Biochemist: The target is a bacterial HD domain-containing protein: MALYRAMTFTVQDAVRIATQAHDGQLDKAGKPYIGHPVRVMNRVSGDYERMAAVLHDVIEDTPVTAEDLLAQGCPPRVVTAVVALSKEPGEPQADYIARVAADPIAVVVKRADIADNFSPPRFDVLDEATQHRLRGKYGEALRLLDVLARS

The starting minibinder is: VSGDYINGPQFIRATRELNQVLNEIARAVRADPSLIDAMKRRLERELERLRRKHGLSPIQYRALKRAGRRRALRLDLGREKD

Predicted structure:
């Protein structure tokens, strides 16, 4: 336990922020979207990794910004990982995965993210064309992560 | 706390309403993919309506538009998340 508990940002703080930011968002099955970030968090170990995991879609899918996270006490190291995980519109997948591969926390979270997306409750409810496309996308993403993250 | 200009009560309400509109758009496009262009136009009208209804600042409105458009793009092709 850290000696400086006052004002210390916790995994529970990250969960609160993500839950509020995703409030009202639904997944394709009509369930609350927050379930995905929480499951991704539960696939990883370590406080910073868990914070980044539960926050990983907050910048991409909500009005919350990196500056908002910093202002709420999120560690800069975690914010850096969340920014790396936030794909920009029109960004080529290879460029995005290279950015993720350069950040050790983002790598761990992205692998867990792909694993949740492939989980039967999420993947098996998609139509065949979408399944085919996502197998290709996730397969290439994992291949690139394996090659680039060794650097 | 600097989060007040983004997370004030009016902005939180606007974001919740936007999410409801996006859920409706996703359902409509899933039921009839030919509605994609009409639903994109609906999204732009709803963003402007929410700006006026909630008196959003320019910074708040940019954040709302960015979030709405990114979410719509991820929903546009039958994807809810990657």
């Amino acid at each position: 336990m850290a000696l400086y508990r006052a004002m210390t940002f916790t995994v529970q703080d990250a969960v609160r922020i993500a839950t509020q930011a995703h409030d009202g968002q639904l997944d394709k099955a009509g369930k609350p979207y927050i379930g995905h970030p929480v499951r991704v968090m539960n696939r990883v170990s370590g406080d910073y990794e868990r914070m980044a995991a539960v926050l990983h879609d907050v910048i991409e899918d909500t009005p919350v910004t990196a500056e908002d996270l910093l202002a709420q006490g999120c560690p800069p190291r975690v914010v850096t990982a969340v920014v790396a995980l936030s794909k920009e519109p029109g960004e080529p997948q290879a460029d995005y995965i290279a950015r993720v591969a350069a950040d050790p926390i983002a790598v761990v979270v992205k692998r867990a993210d792909i694993a949740d997306n492939f989980s039967p409750p999420r993947f098996d409810v998609l139509d065949e064309a979408t399944q085919h496309r996502l197998r290709g996308k996730y397969g290439e993403a994992l291949r690139l992560l394996d090659v680039l993250a060794r650097s | 706390v600097s989060g007040d200009y983004i997370n004030g009560p009016q902005f939180i309400r606007a974001t919740r309403e936007l999410n409801q509109v996006l859920n409706e758009i996703a359902r409509a496009v899933r039921a009839d993919p030919s509605l994609i262009d009409a639903m994109k136009r609906r999204l732009e009208r709803e963003l402007e309506r929410l700006r006026r209804k909630h008196g959003l600042s320019p910074i708040q409105y940019r954040a709302l538009k960015r979030a709405g458009r990114r979410r719509a793009l991820r929903l546009d092709l039958g994807r809810e998340k990657d």

Structural biologist: All structures and binding changes here are predictions for each variant, not measurements.

Biochemist: What does Ser2→Pro + Asp76→Glu + Arg79→Glu do to the binder?

Structural biologist: Ser2 and Asp76 have no steady partners, and Arg79 grazes target Arg133. The result is a large predicted gain, and this candidate becomes the reference. Glu76, in helix 3, forms a salt bridge with target Lys28, perhaps through its longer reach. Pro2 brushes target Ala71, Glu79 is free, and binder Asn7 gains a hydrogen bond to target Gln20.

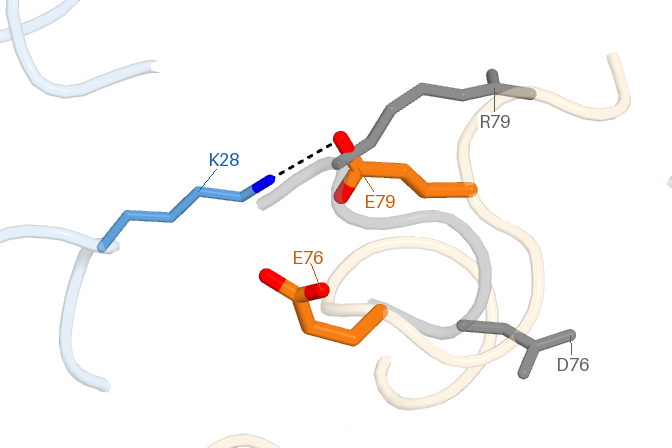
Arg79→Glu + Asp76→Glu near target Lys28, with old side chains gray, new ones orange and target residues blue. In every panel, a dashed line is a polar contact in that particular model; the description keeps to bonds found in a majority of the models.

Biochemist: And Gly3→Ser + Ile6→Lys + Thr15→Ser?

Structural biologist: Gly3 grazes target Asp68 and Ala71, Ile6 contacts target Gln20 and Asp68, and Thr15 rests on target Pro63. Predicted binding is about unchanged, so the reference stays. Ser3 and Lys6 both bond to Asp68, but a shifted pose and looser packing at position 15 may offset that.

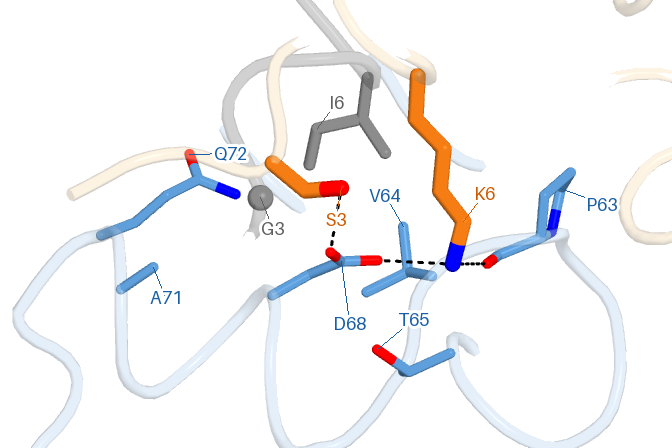
Ile6→Lys + Gly3→Ser beside target Pro63, Asp68 and Ala71.

Biochemist: What about Arg70→Gly + Glu79→Met?

Structural biologist: Glu79 has no partner, while Arg70, in helix 3, bonds to the target backbone at Glu60 and Lys87, pairs with Glu88 and lies against Pro89. The candidate is predicted to bind far worse, with no reliable pose. Glycine would forfeit those side-chain contacts and could loosen the helix.

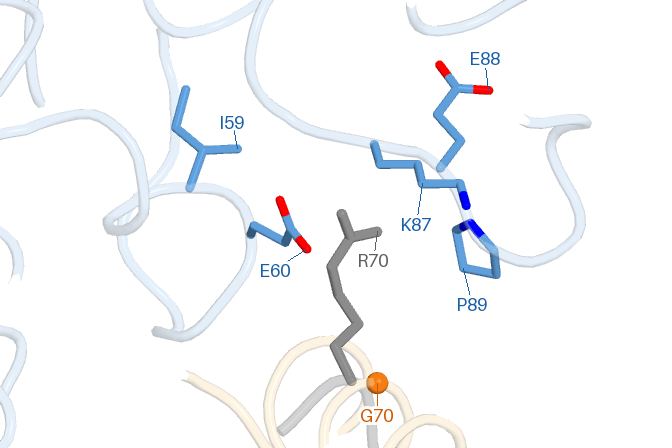
Arg70→Gly near target Glu60, Lys87, Glu88 and Pro89.

Biochemist: Asn19→Asp + Arg74→Ser?

Structural biologist: Asn19, in helix 1, bonds to the backbone of target Asp23 and sits against Gly24 and Gln25. Arg74 engages target Tyr33, Asp57, Glu60 and Asp61. The predicted loss is large, and the binder's placement becomes uncertain. Both mutations make it more negative against an acidic surface, but their effects can't be separated.

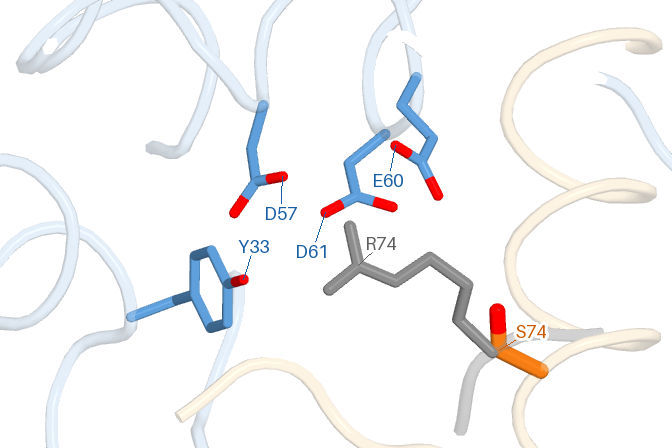
Arg74→Ser near target Tyr33, Asp57, Glu60 and Asp61.

Biochemist: How does Tyr5→Phe + Arg16→Ala + Glu79→Ser fare?

Structural biologist: Tyr5 hydrogen-bonds to target Asp68, binder Arg16 pairs with target Asp23, and Glu79 is free. It is predicted to bind worse. Phe5 and Ala16 lose their partners, probably for lack of a hydroxyl and a charge, while Ser79 only skims target Thr130 and Arg133.

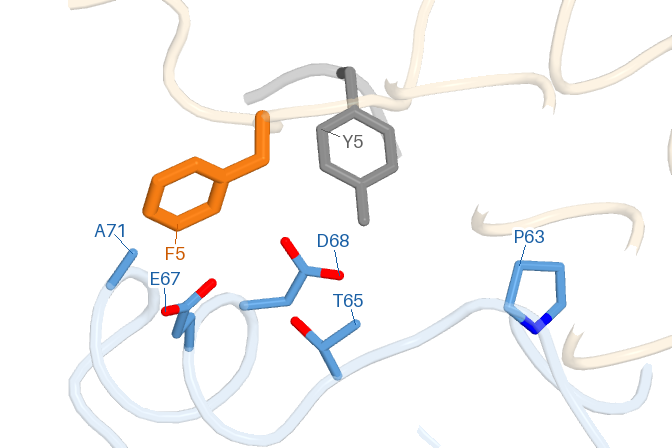
Tyr5→Phe near target Glu67, Asp68 and Ala71.

Biochemist: Take Tyr5→Lys + Asn19→Thr + Ala63→Val.

Structural biologist: Tyr5 holds target Asp68, Asn19 holds the target's Asp23 backbone, and Ala63 grazes target Pro63. This gives a predicted loss. The pose moves and Val63 meets Pro63 more fully, but Lys5 and Thr19 drop both hydrogen bonds, which may outweigh the extra packing.

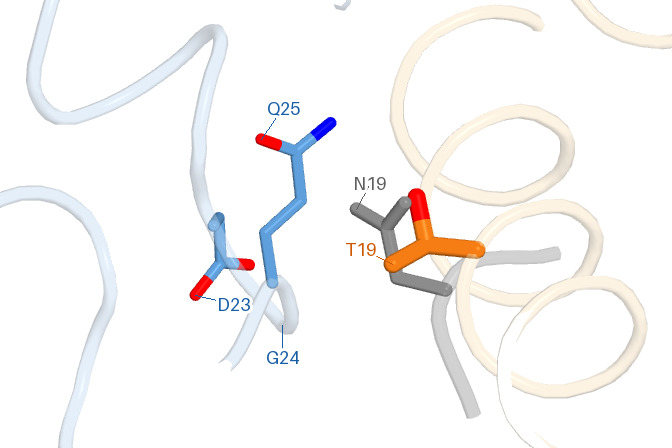
Asn19→Thr beside target Asp23, Gly24 and Gln25.

Biochemist: Phe11→Arg + Asn19→Gln?

Structural biologist: Phe11, in helix 1, lies against target Pro63, and Asn19 has its bond to the target loop. The pair is predicted to bind worse. In a shifted pose, Arg11 pairs with target Asp68 and Gln19 keeps only target Gln25. The salt bridge seems a poor trade for ring packing and a backbone bond.

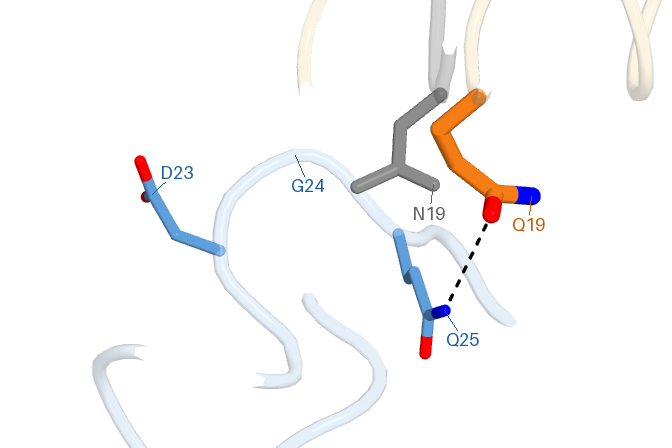
Asn19→Gln beside target Asp23, Gly24 and Gln25.

Biochemist: What happens with Arg66→Glu + Arg70→Glu?

Structural biologist: Arg66 bonds to the target backbone at Ile59 and Thr62, and Arg70 at Glu60 and Lys87. A large predicted loss follows, without a dependable pose. Glutamate cannot donate those hydrogen bonds, and the target's nearby acids would likely repel it.

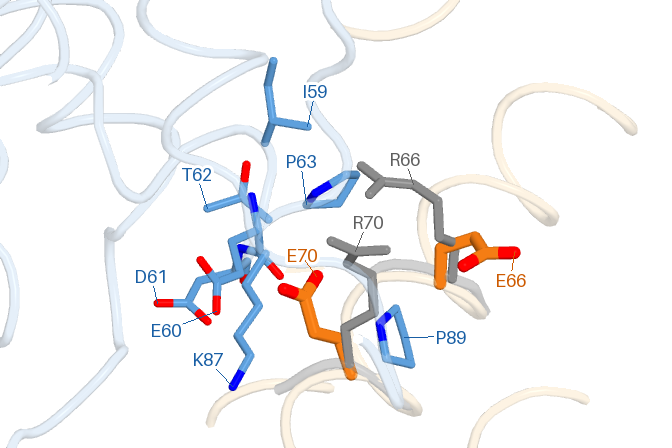
Arg70→Glu + Arg66→Glu near target Ile59, Glu60, Thr62 and Lys87.

Biochemist: And Phe11→Leu + Arg66→Gln + Arg74→Pro?

Structural biologist: The originals contact target Pro63, the target backbone at Ile59 and Thr62, and the target's acidic cluster, respectively. This candidate is predicted to bind far worse and has no trustworthy placement. Proline could distort helix 3, though the other mutations may contribute.

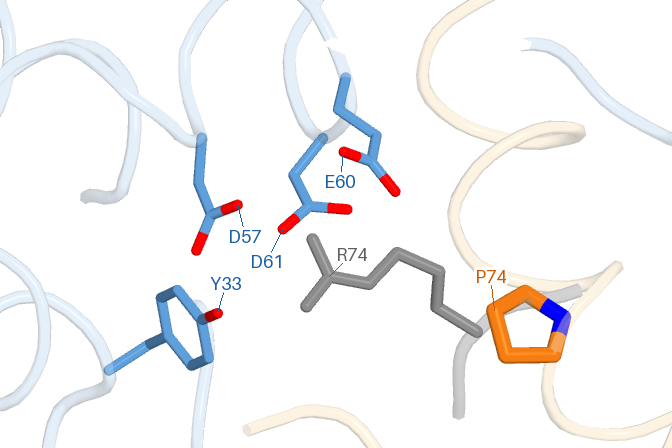
Arg74→Pro near target Tyr33, Asp57, Glu60 and Asp61.

Biochemist: Arg16→Lys + Leu75→Phe + Glu79→Pro?

Structural biologist: Only binder Arg16 has a steady partner, target Asp23. There is a large predicted loss. Lys16 keeps the salt bridge, Phe75 settles against target Asp27 and Lys28, and Pro79 is free. Binder Asn7 releases target Gln20, but the contacts hardly explain such a drop.

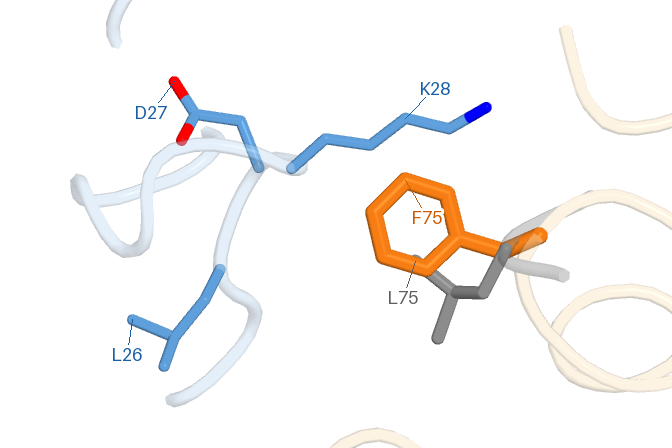
Leu75→Phe beside target Leu26, Asp27 and Lys28.

Biochemist: What of Asn19→Asp + Asp82→Pro?

Structural biologist: Asn19 bonds to the target's Asp23 backbone, and Asp82, at the tail's tip, brushes target Gly90. Predicted binding holds about level, and the reference stays. The pose shifts and Asp19 loses that bond, while Pro82 meets target Leu126 and Leu134 and bonds to the Lys28 backbone, possibly compensating.

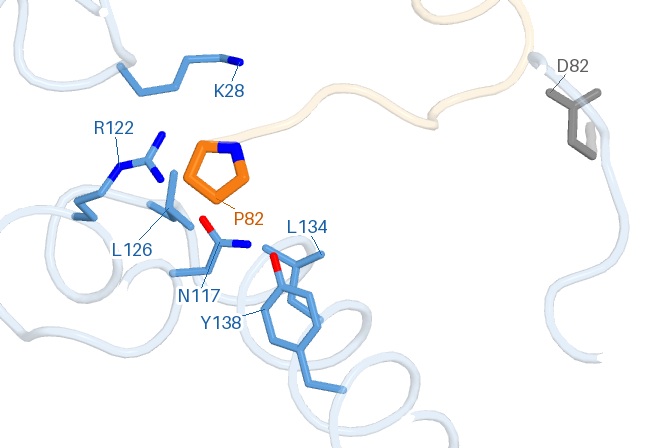
Asp82→Pro near target Lys28, Leu126 and Leu134.

Biochemist: How about Ile12→Leu + Arg74→Ala?

Structural biologist: Ile12 rests on target Gln20, and Arg74 forms salt bridges with target Asp57, Glu60 and Asp61. The candidate is predicted to bind far better and becomes the reference. Leu12 keeps Gln20, and Ala74 just brushes target Pro89. The binder resettles, with Gly3 and Ile6 reaching target Gln72 and Ile6 also meeting Val64. That fit may explain the gain. Arg74 is evidently dispensable here, so its removal alone may not explain the earlier losses.

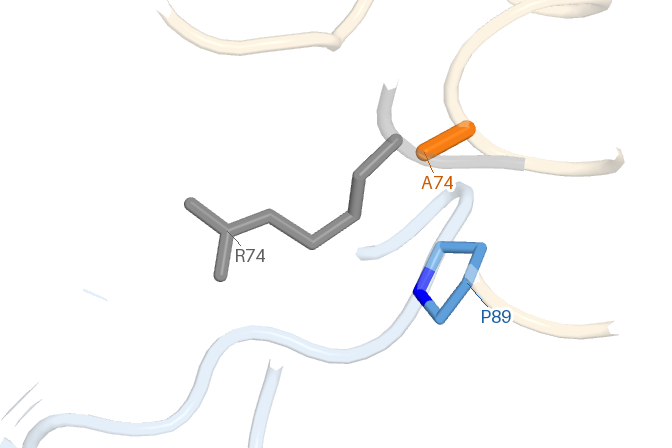
Arg74→Ala near target Pro89.

Biochemist: Asn7→Asp + Arg16→Leu?

Structural biologist: Binder Asn7 now bonds to target Arg16 and Gln72, while the binder's own Arg16 pairs with target Asp23. The predicted loss is large. Asp7 gains a salt bridge with target Arg16, but Leu16 merely touches Asp23, and nearby helix 1 contacts disappear. An oily side chain probably suits that acid poorly.

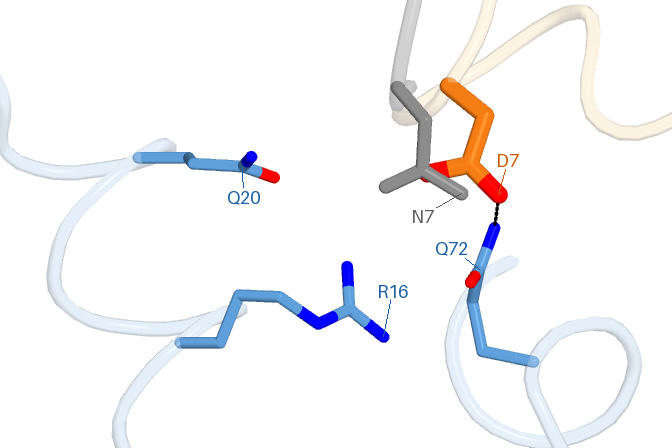
Asn7→Asp near target Arg16, Gln20 and Gln72.

Biochemist: And Val21→Ile + Arg62→Ala?

Structural biologist: Neither residue steadily touches the target. This is a predicted gain, making it the reference. The replacements make no contact either, though binder Leu64 now meets target Pro63 and Arg66 loses a bond to the target backbone. The contacts give no clear reason, and the effect may be indirect.

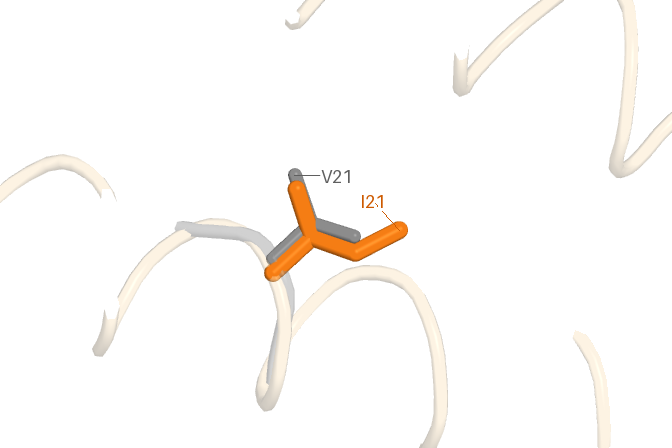
Val21→Ile, with no target residue close enough to draw.

Biochemist: What does Phe11→Leu + Ala67→Gln do?

Structural biologist: Both originals lie against target Pro63, and Ala67 also against Thr62. It is predicted to bind far worse. Gln67 adds a bond to the target's Asp61 backbone, but Leu11 scarcely reaches Pro63, and binder Gly3 and Tyr5 lose hydrogen bonds. This patch may need a large ring beside a small side chain.

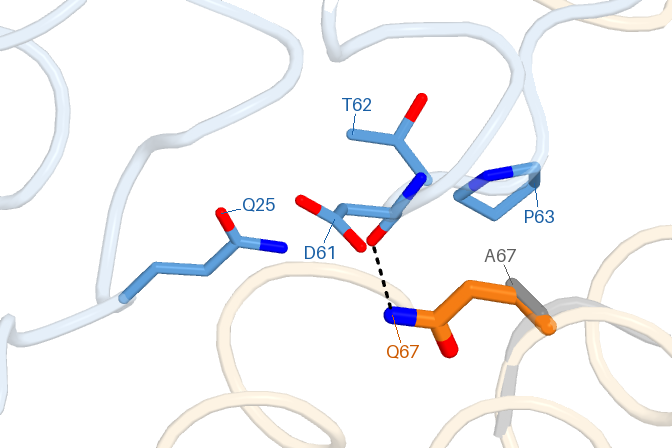
Ala67→Gln beside target Asp61, Thr62 and Pro63.

Biochemist: Pro2→Ser + Leu64→Lys?

Structural biologist: Pro2 rests on target Glu67, and Leu64 on target Pro63. A large predicted loss results, with no reliable pose. Lysine would put a charge into nonpolar packing, though losing Pro2 may matter too.

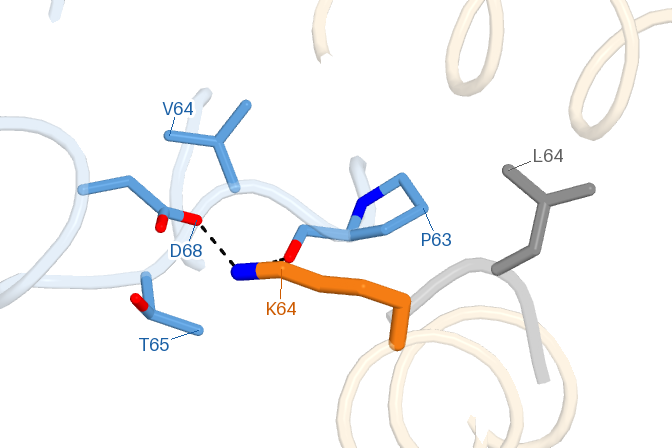
Leu64→Lys near target Pro63, Val64 and Asp68.

Biochemist: How does Phe11→Val + Lys81→Arg fare?

Structural biologist: Phe11 covers target Pro63. Lys81 lies against target Tyr33 and pairs with Asp57 and Glu60, acids Arg74 once held. The candidate is predicted to bind far worse. The pose shifts, Val11 only grazes Pro63, and Arg81 pairs with target Asp61 instead. Either lost packing or altered pairing could be responsible.

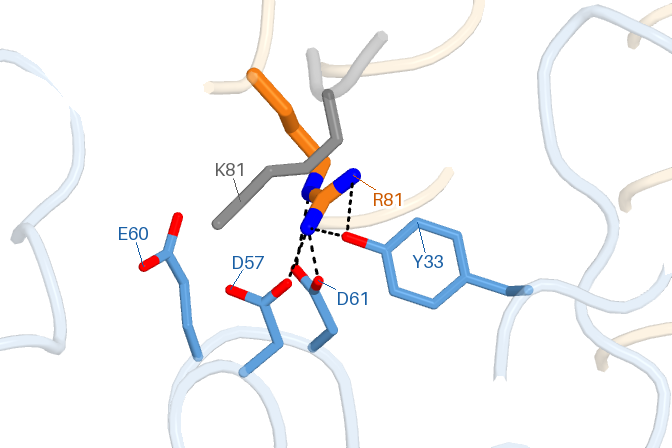
Lys81→Arg near target Tyr33, Asp57, Glu60 and Asp61.

Biochemist: Gly3→Pro + Leu12→Gln + Glu76→Asp?

Structural biologist: Gly3's backbone bonds to target Asp68 and Gln72, Leu12 rests on target Gln20, and Glu76 is now unpaired. This brings a predicted loss. Gln12 bonds to Gln20 and Asp76 stays free, but Pro3 loses contact and binder Tyr5 releases Asp68. Proline's rigidity and missing backbone NH may unseat this loop.

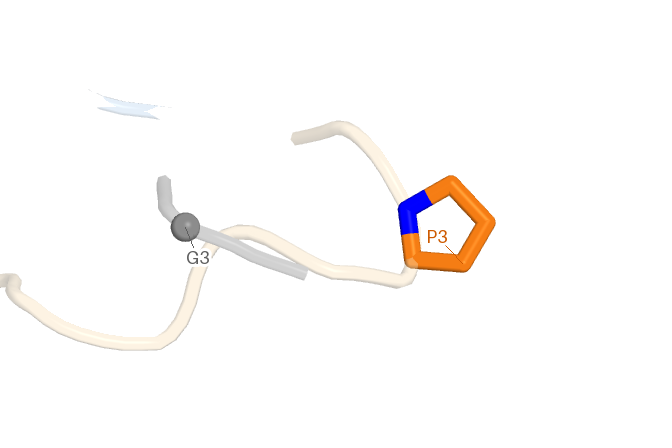
Gly3→Pro, with no target residue near enough to show.

Biochemist: And Asn19→Ala + Lys81→Glu?

Structural biologist: Asn19 bonds to the target backbone at Ala21 and Asp23, and Lys81 pairs with target Asp57 and Glu60. The predicted loss is large. Ala19 keeps its packing without those bonds. Glu81, probably repelled by the acids, makes only a backbone bond to target Lys28.

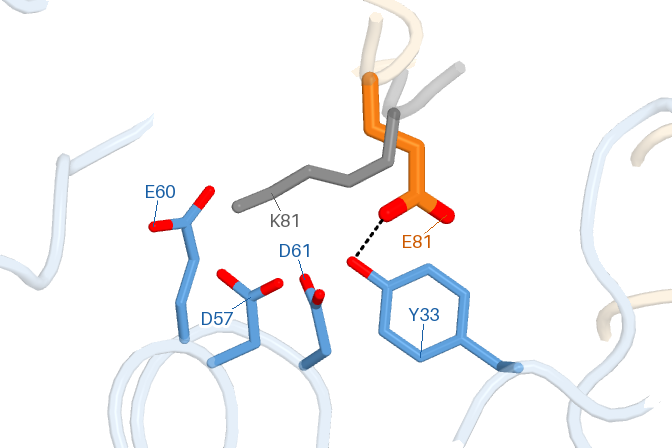
Lys81→Glu near target Tyr33, Asp57, Glu60 and Asp61.

Biochemist: Which design is best overall?

Structural biologist: The one carrying Ser2→Pro + Ile12→Leu + Val21→Ile + Arg62→Ala + Arg74→Ala + Asp76→Glu + Arg79→Glu. It has a confidently modelled interface and is predicted to bind far better than the start: VPGDYINGPQFLRATRELNQILNEIARAVRADPSLIDAMKRRLERELERLRRKHGLSPIQYAALKRAGRRRALALELGEEKD

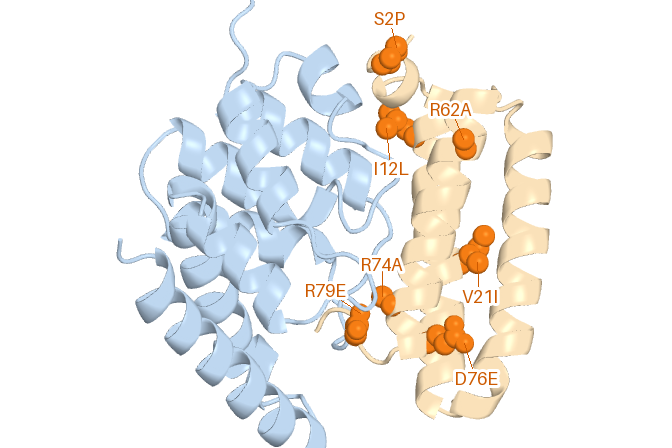
The final complex, with the target pale blue, the binder pale orange and side chains that differ from the start as orange spheres.

Biochemist: So what does this target want from a binder?

Structural biologist: Mutations came in groups, so individual roles are inferred. The predictions favor nonpolar packing around target Pro63, from an aromatic ring at binder position 11, leucine at 64 and alanine at 67. They favor positive side chains facing target acids: binder Arg16 at Asp23, Arg70 at Glu88, and Lys81 at Asp57 and Glu60. Binder Asn19 supplies bonds to the target backbone, while Gly3 and Tyr5 hold the N-terminal loop against target Asp68.

They disfavor acids at binder positions 66, 70 and 81, smaller side chains at 11, charge at 64, and proline at 3 or within helix 3. Extra salt bridges guarantee nothing, since the best design has alanine at 74, where arginine once made several.